# Side-chain swaps in a nanobody against a Dethiosulfovibrio cupin

Target, a Cupin 2 conserved barrel domain protein from Dethiosulfovibrio: MKDLFVDYSGVRPRLDNGDMVQKVLARGGKLMLAETAFPKKGAVLPDHSHDHEQVTYMVKGRLLFSVEGVRREIGPGDSVYIPANAVHGARVLEDGTVAVDAFTPQREDFLE

Starting nanobody: EVQLVESGGGLVQAGGSLRLSCVASGILSRFHILAWYRQPPGNERDWVATISRRSPVYADSVKGRFTVSRDNAKNTLYLQMNSLEPEDTATYYCWDLSRQIWGQGTLVTVSS

Structure prediction before any mutation:
């Protein structure tokens, strides 16, 4: 049975590797919301792509974010649209940076 | 702990071909997003190609010459490299974006 409401306190990380802690939040149908926390400044998410469209929303901290070679610093309240298959990456500029990503379709690789 | 191991690198003359393999010690789900990168001598690691559920995506510098594929039954990612040029000389790495893990690399040297 899938719950429509997700209590954050009960969410376990799908990935926790010292550089990032990633949690799948609410999801259903064509939509998935995920949170990525970066404990330490200087972590790098290498340029990559996927066929999912993505919107990233900055909760706290700061990223140097790139999409198809265009680089911008983004901080709390900012958002970024990443088209399907667009090459994107990020460098973490502050300790404790947190972003939320929306994907369509769902990132099935996050569900193991 | 899943590990990725690249092989198939070596010395090849310009115009030649090589096929690289990346074997995972665990299951590569069809949903995993996998990629090849390369690091030319004295340079940073550059994205080469990504494969997910659907059509692969390639860096402009390798389009038409390189083909990425996967064999899920063998937990293996491949990179077919044709029409090699001296500028393709690099250590080639595979990367599992879904798990955020790197292989150890395999050296490709293209002589003129």
């Amino acid at each position: 049975m899938k719950d429509l409401f997700v209590d954050y306190s009960g969410v376990r990380p799908r990935l926790d590797n010292g550089d990032m802690v990633q949690k799948v939040l609410a999801r259903g149908g064509k939509l998935m919301l995920a949170e990525t926390a970066f404990p330490k400044k200087g972590a790098v998410l290498p340029d990559h792509s996927h066929d999912h469209e993505q919107v990233t929303y900055m909760v706290k901290g700061r990223l140097l974010f790139s999409v198809e070679g265009v680089r911008r610093e983004i901080g709390p309240g900012d958002s970024v649209y990443i088209p399907a298959n667009a090459v994107h990456g990020a460098r973490v500029l502050e300790d404790g940076t947190v972003a939320v990503d929306a994907f369509t379709p769902q990132r099935e690789d996050f569900l193991e | 702990e899943v590990q990725l191991v690249e092989s198939g690198g070596g010395l090849v003359q310009a115009g030649g071909s090589l096929r690289l393999s990346c074997v995972a010690s665990g299951i590569l789900s069809r949903f995993h997003i996998l990629a090849w990168y390369r690091q030319p001598p004295g340079n940073e690691r550059d994205w080469v190609a990504t494969i997910s559920r659907r059509s692969p995506v390639y860096a402009d510098s390798v389009k038409g010459r390189f083909t990425v594929s996967r064999d899920n039954a063998k937990n293996t990612l491949y990179l077919q490299m044709n029409s090699l040029e001296p500028e393709d000389t690099a250590t080639y790495y595979c990367w599992d974006l879904s798990r955020q893990i790197w292989g150890q690399g395999t050296l490709v040297t293209v002589s003129s």

The site consists mostly of target loops, including the polar stretch from P46 to H52, along with strand residues R14, L15 and L45 and the acidic helical pair E108 and D109. Numbering is sequential along each chain, without an antibody scheme. All structures and binding effects here are computational predictions, not measurements. Each mutant is compared with the reference, the best design so far.

## R53Q and L97T

Binder R53, in CDR2, forms a salt bridge with target E108, and L97, in CDR3, packs against target H48. In the model, R53Q with L97T appears to have no real effect on binding, so the reference stays. T97 still meets H48, while Q53 only grazes E108. The salt bridge may be dispensable, or offset by a new hydrogen bond from binder S52 to target D51.

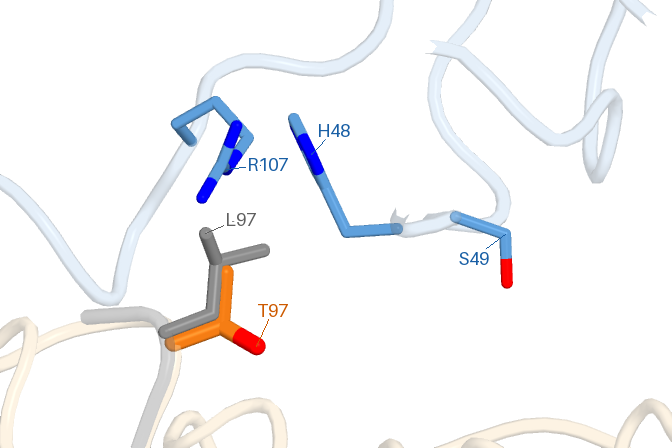
L97T near target H48, S49 and R107, with the old side chain gray, the new one orange and target residues blue. The close-ups each come from a single predicted structure, whose polar contacts are dashed; some don't hold up in repeat predictions, and the text doesn't count them.

## S98R and Q100L

In CDR3, S98 hydrogen-bonds to target D109 and, through its backbone, to target R14. Q100 rests on target L15 and M20. The S98R and Q100L change hurts predicted binding and is dropped. L100 keeps the same partners. R98 gains a salt bridge with target E112 but brings positive charge close to R14, which may cancel the benefit.

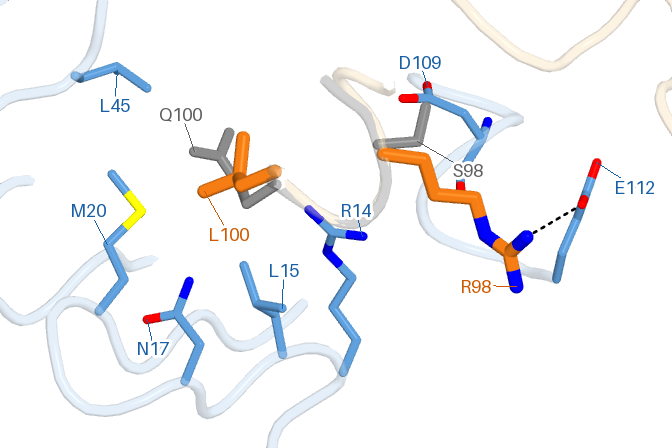
S98R and Q100L with target R14, L15, M20, D109 and E112.

## S52N and S98H

Binder S52, in CDR2, grazes target D51, while S98 links target R14 and D109. Introduced into the binder, S52N and S98H lower the predicted affinity and are not kept. N52 hydrogen-bonds to target N85, and H98 bonds to R14 and the D109 backbone. Binder I33 loses its packing on target R107 and D109, so the larger side chains may disturb the fit.

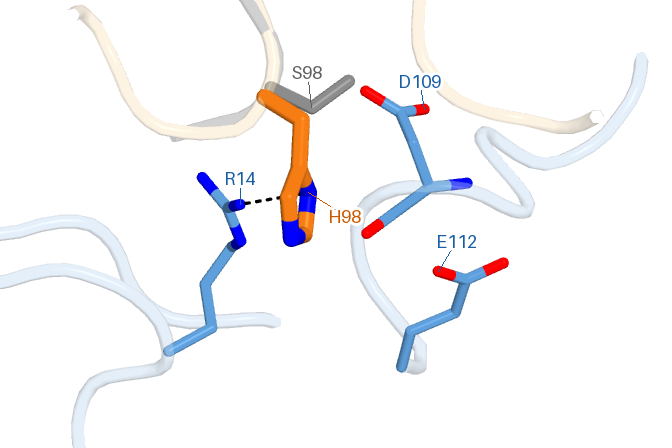
S98H with target R14, D109 and E112.

## R53Y and L97K

Binder R53 pairs with target E108, and L97 lies against target H48. R53Y with L97K appears to impair modelled binding severely, and is discarded. No reliable pose emerges, so contacts cannot explain the result. Tyrosine bulk, or a lysine near the positive target R107, are possible causes.

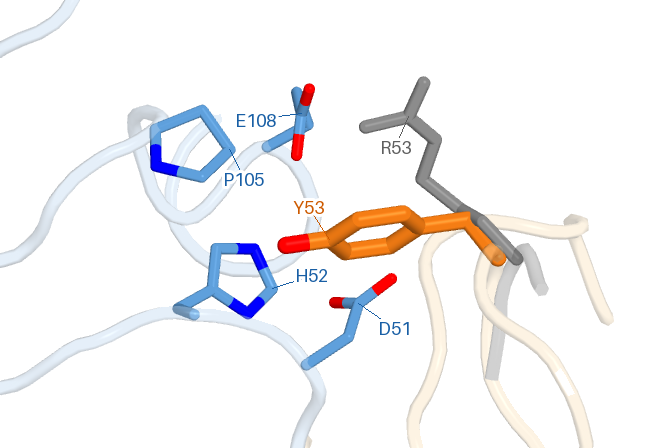
R53Y, laid onto the earlier design's pose, with target D51, H52, P105 and E108.

## R53G and L97Q

These swaps again replace the binder's partners for target E108 and H48. The R53G and L97Q change helps predicted binding, and this mutant becomes the reference. G53 gives up the salt bridge. Q97 keeps the H48 packing and adds a hydrogen bond to the target S49 backbone, suggesting that a neutral amide suits this polar loop.

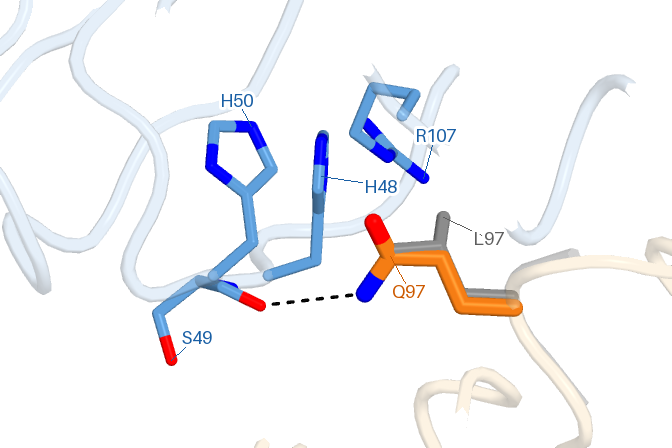
L97Q with target H48, S49, H50 and R107.

## F31H and Q100F

F31, in CDR1, lies against target E108, D109 and E112, and binder Q100 against target L15 and M20. Introduced together, F31H and Q100F improve the computed affinity and are carried forward. H31 keeps the same partners, while F100 also reaches target L45. A polar ring plausibly suits the acidic patch and a nonpolar ring the hydrophobic one, though their contributions are not separated.

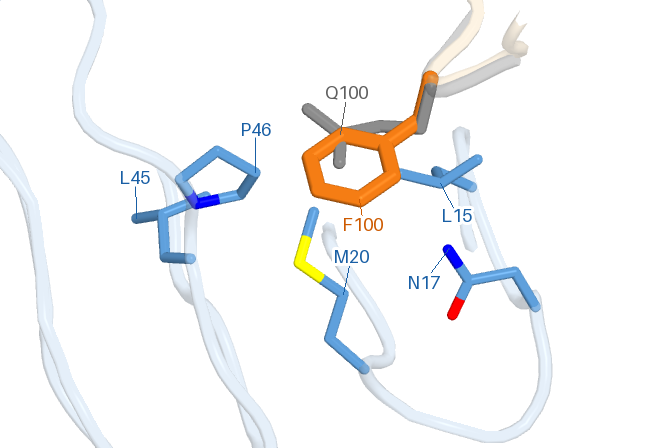
Q100F with target L15, N17, M20, L45 and P46.

## L28I and G53P

L28, in CDR1, has no stable target contact, and binder G53 only brushes target D51. L28I with G53P appears to improve binding in the model, giving a new reference. Neither new residue makes much contact, but binder S52 and R54 now pack on D51, and R54 hydrogen-bonds to its backbone. Proline may hold CDR2 in a favorable shape.

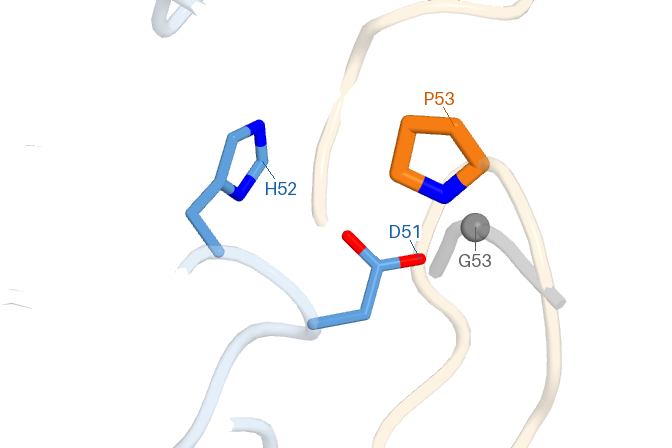
G53P with target D51 and H52.

## S55G and P56S

In CDR2, S55 skims target D51 and P56 has no lasting contact. The S55G and P56S change helps predicted binding, and the reference takes both swaps. The new residues remain peripheral. Binder I33 gains packing on target H50, while R54 loses its bond to the D51 backbone. These contacts do not clearly explain the gain.

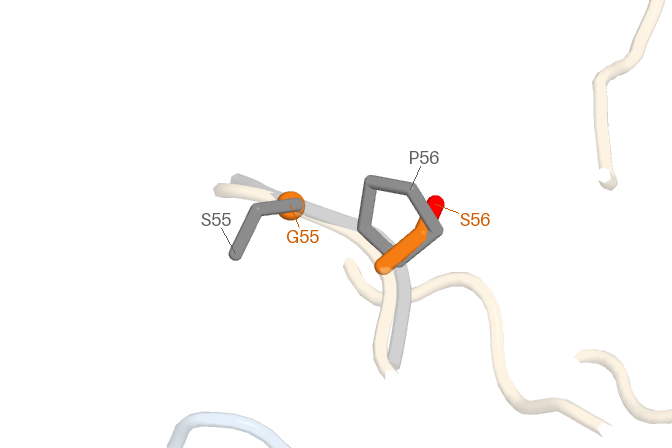
S55G and P56S, with no target residue close enough to be drawn.

## R30I and Q97L

R30, in CDR1, makes no stable contact. Binder Q97 packs on target H48 and hydrogen-bonds to target R107 and the S49 backbone. Introduced into the binder, R30I and Q97L compromise the predicted affinity and are dropped. I30 also stays off the target, and L97 retains only the packing. The lost hydrogen bonds are the likeliest cause.

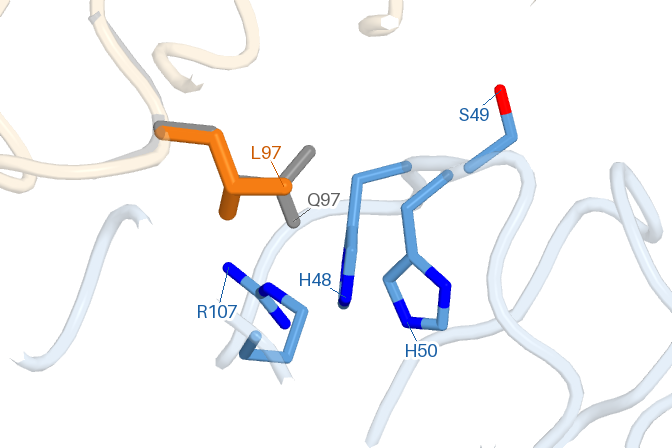
Q97L with target H48, S49, H50 and R107.

## H31S and I33W

In CDR1, H31 covers target E108, D109 and E112, and I33 sits against target H50 and R107. H31S with I33W appears to impair computed binding greatly, leaving the reference unchanged. S31 bonds to E112 but leaves E108, while W33 spreads across target H50, D51, H52 and D109. Binder W47, T50 and S52 all lose contacts, suggesting that tryptophan pushes the surfaces apart.

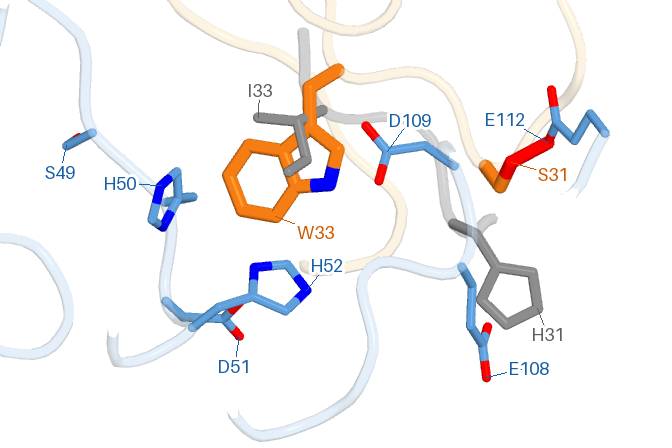
I33W and H31S with target S49 to H52, E108, D109 and E112.

## H32F and G55N

Binder H32 hydrogen-bonds to target E112, and G55 lies at the edge of target D51. The H32F and G55N change is roughly neutral for predicted binding and is not adopted. F32 packs on target D109 and E112, and N55 bonds to target N85. These gains may balance losses that include the bond from binder Q97 to target R107.

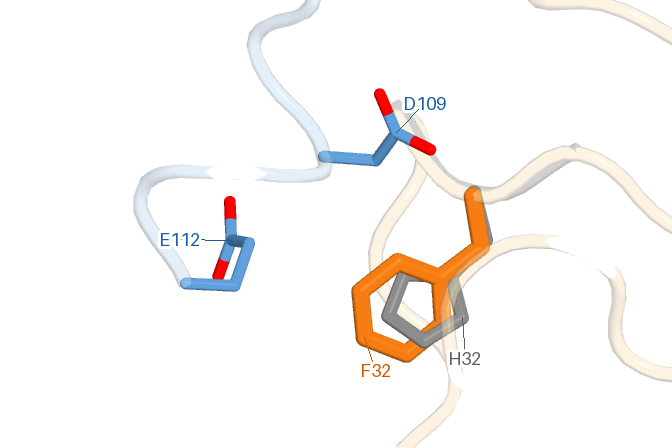
H32F with target D109 and E112.

## S98Y and F100E

Binder S98 bonds to target R14 and D109, and F100 covers target L15, M20, L45 and P46. Introduced together, S98Y and F100E sharply reduce the expected affinity and are discarded. Y98 reaches target E112 but loses the hydrogen bond to D109. E100 loses L45 and P46 and places a charge against nonpolar side chains, which is probably costly.

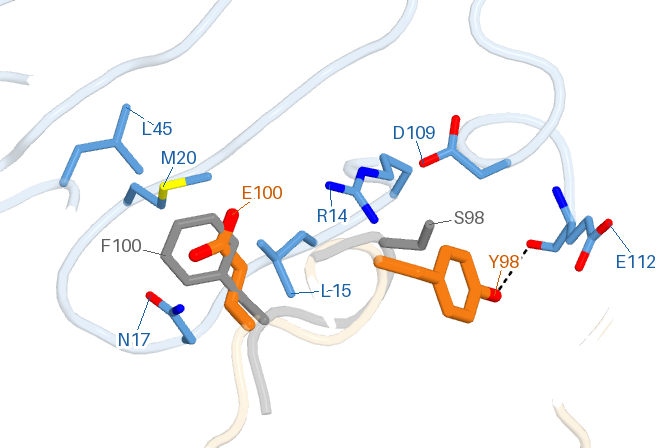
F100E and S98Y with target R14, L15, M20, L45, D109 and E112.

## S52R and R54K

Binder S52 bonds to the backbone of target D51. Binder R54 forms a salt bridge with D51, bonds to target H52 and packs on target P105. S52R with R54K appears to impair modelled binding severely and is not kept. R52 takes over the salt bridge and bonds to target N85, but K54 merely packs on D51. Binder I33 and W47 also lose packing, so preserving the charge pair seems insufficient.

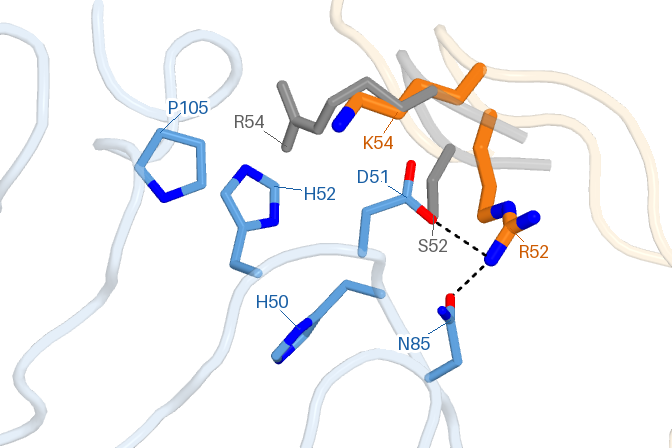
R54K and S52R with target H50, D51, H52, N85 and P105.

## G55K and V57T

In CDR2, G55 grazes target D51 and V57 rests on target N85. The G55K and V57T change hurts predicted binding, so the reference stands. K55 makes a backbone hydrogen bond to D51, and T57 still meets N85. The contacts offer no clear reason for the decline.

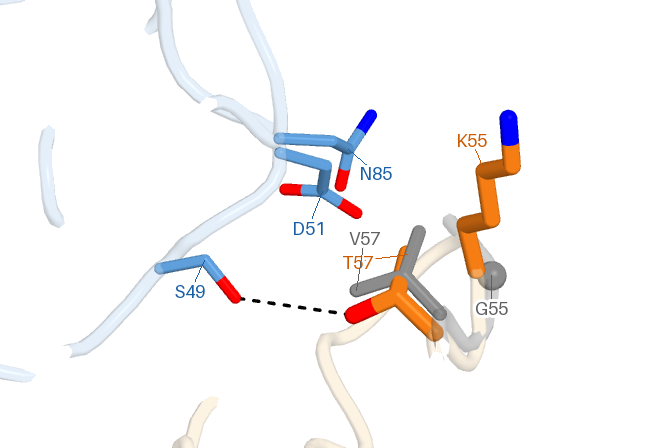
V57T and G55K with target S49, D51 and N85.

## P53R and G55S

Binder P53 brushes target D51 and H52, and G55 brushes D51. Introduced into the binder, P53R and G55S roughly conserve the predicted affinity and are not adopted. Both restore starting residues, yet R53 does not regain its salt bridge with target E108. Neither proline nor glycine seems essential in this setting.

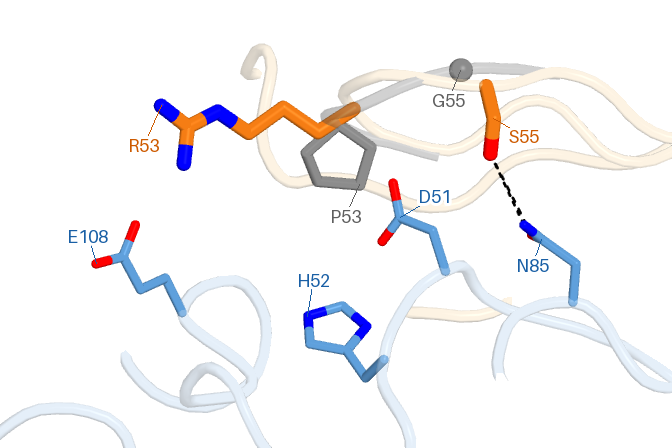
P53R and G55S with target D51, H52, N85 and E108.

## S52H and R99V

Binder S52 packs on target D51 and bonds to its backbone, while R99, in CDR3, skims target L15. S52H with R99V appears to impair computed binding greatly and is dropped. The new histidine keeps the packing without the bond, and V99 remains marginal. Binder H32 and I33 lose their contacts, again suggesting that bulk at position 52 unseats CDR1.

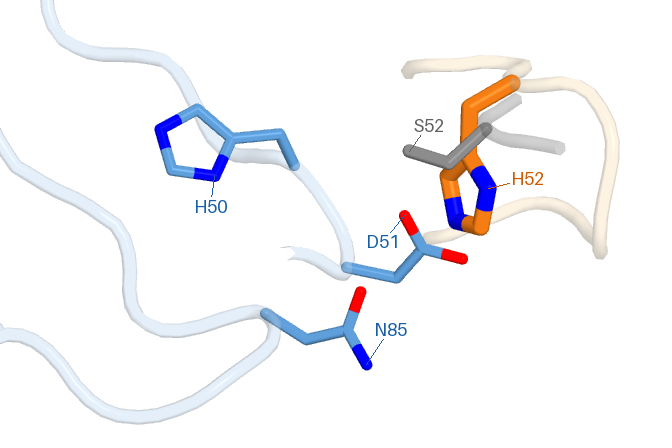
S52H with target H50, D51 and N85.

## I33E and S52L

Binder I33 packs between target H50 and R107, and S52 bonds to the target D51 backbone. The I33E and S52L change severely hurts predicted binding and is discarded. E33 forms a salt bridge with R107 but sits near the like-charged target D109. L52 makes only glancing contact, and binder W47, T50 and R54 lose interactions. Repulsion and crowding may both contribute.

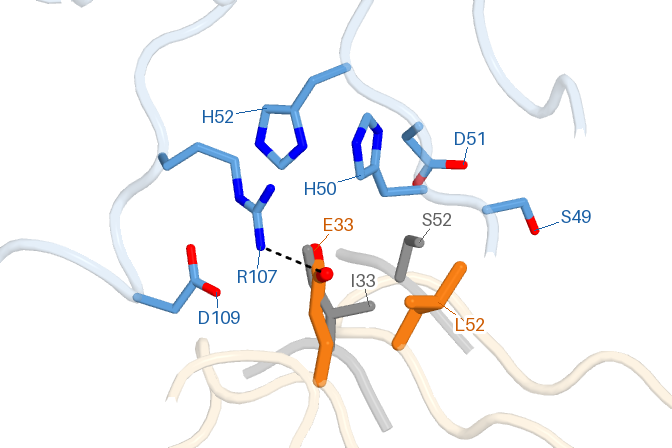
I33E and S52L with target S49 to H52, R107 and D109.

## The final design

The best design is the reference established by S55G and P56S: EVQLVESGGGLVQAGGSLRLSCVASGIISRHHILAWYRQPPGNERDWVATISPRGSVYADSVKGRFTVSRDNAKNTLYLQMNSLEPEDTATYYCWDQSRFIWGQGTLVTVSS

It carries L28I, F31H, R53P, S55G, P56S, L97Q and Q100F. Its modelled interface is confident, and its predicted binding is far better than that of the starting nanobody.

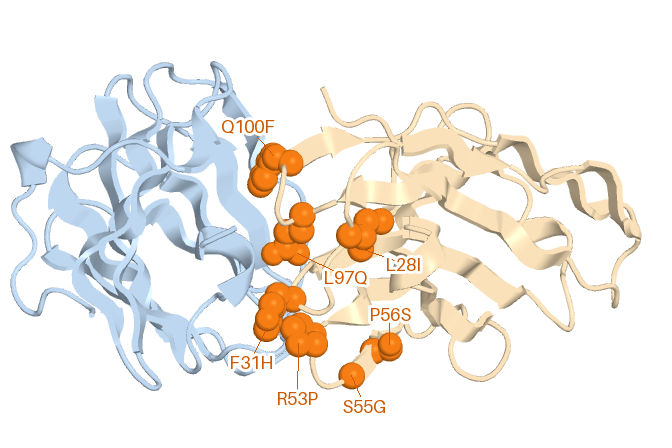
The final complex, with the target pale blue, the binder pale orange and side chains that differ from the start as orange spheres.

## What the target wants from a binder

Because swaps came in pairs, preferences at single positions are inferences. In CDR3, the predictions favor a neutral amide at 97 for target H48, S49 and R107, a small serine at 98 between target R14 and D109, and phenylalanine at 100 over the target's L15, M20, L45 and P46 patch.

In CDR1, they favor histidine at 31 against the target's acidic patch and a compact hydrophobic residue at 33, while 32 tolerates histidine or phenylalanine. In CDR2, serine at 52 and arginine at 54 hold target D51, and positions 53 and 55 are more permissive. Binder Y37, W47, T50, V57, W95 and W102 complete the interface along the target's loops.

The predictions disfavor larger side chains at 33, 52 and 98, and charge at 33, 97 and 100. A new salt bridge is not enough when it sits beside a like charge or displaces neighboring contacts.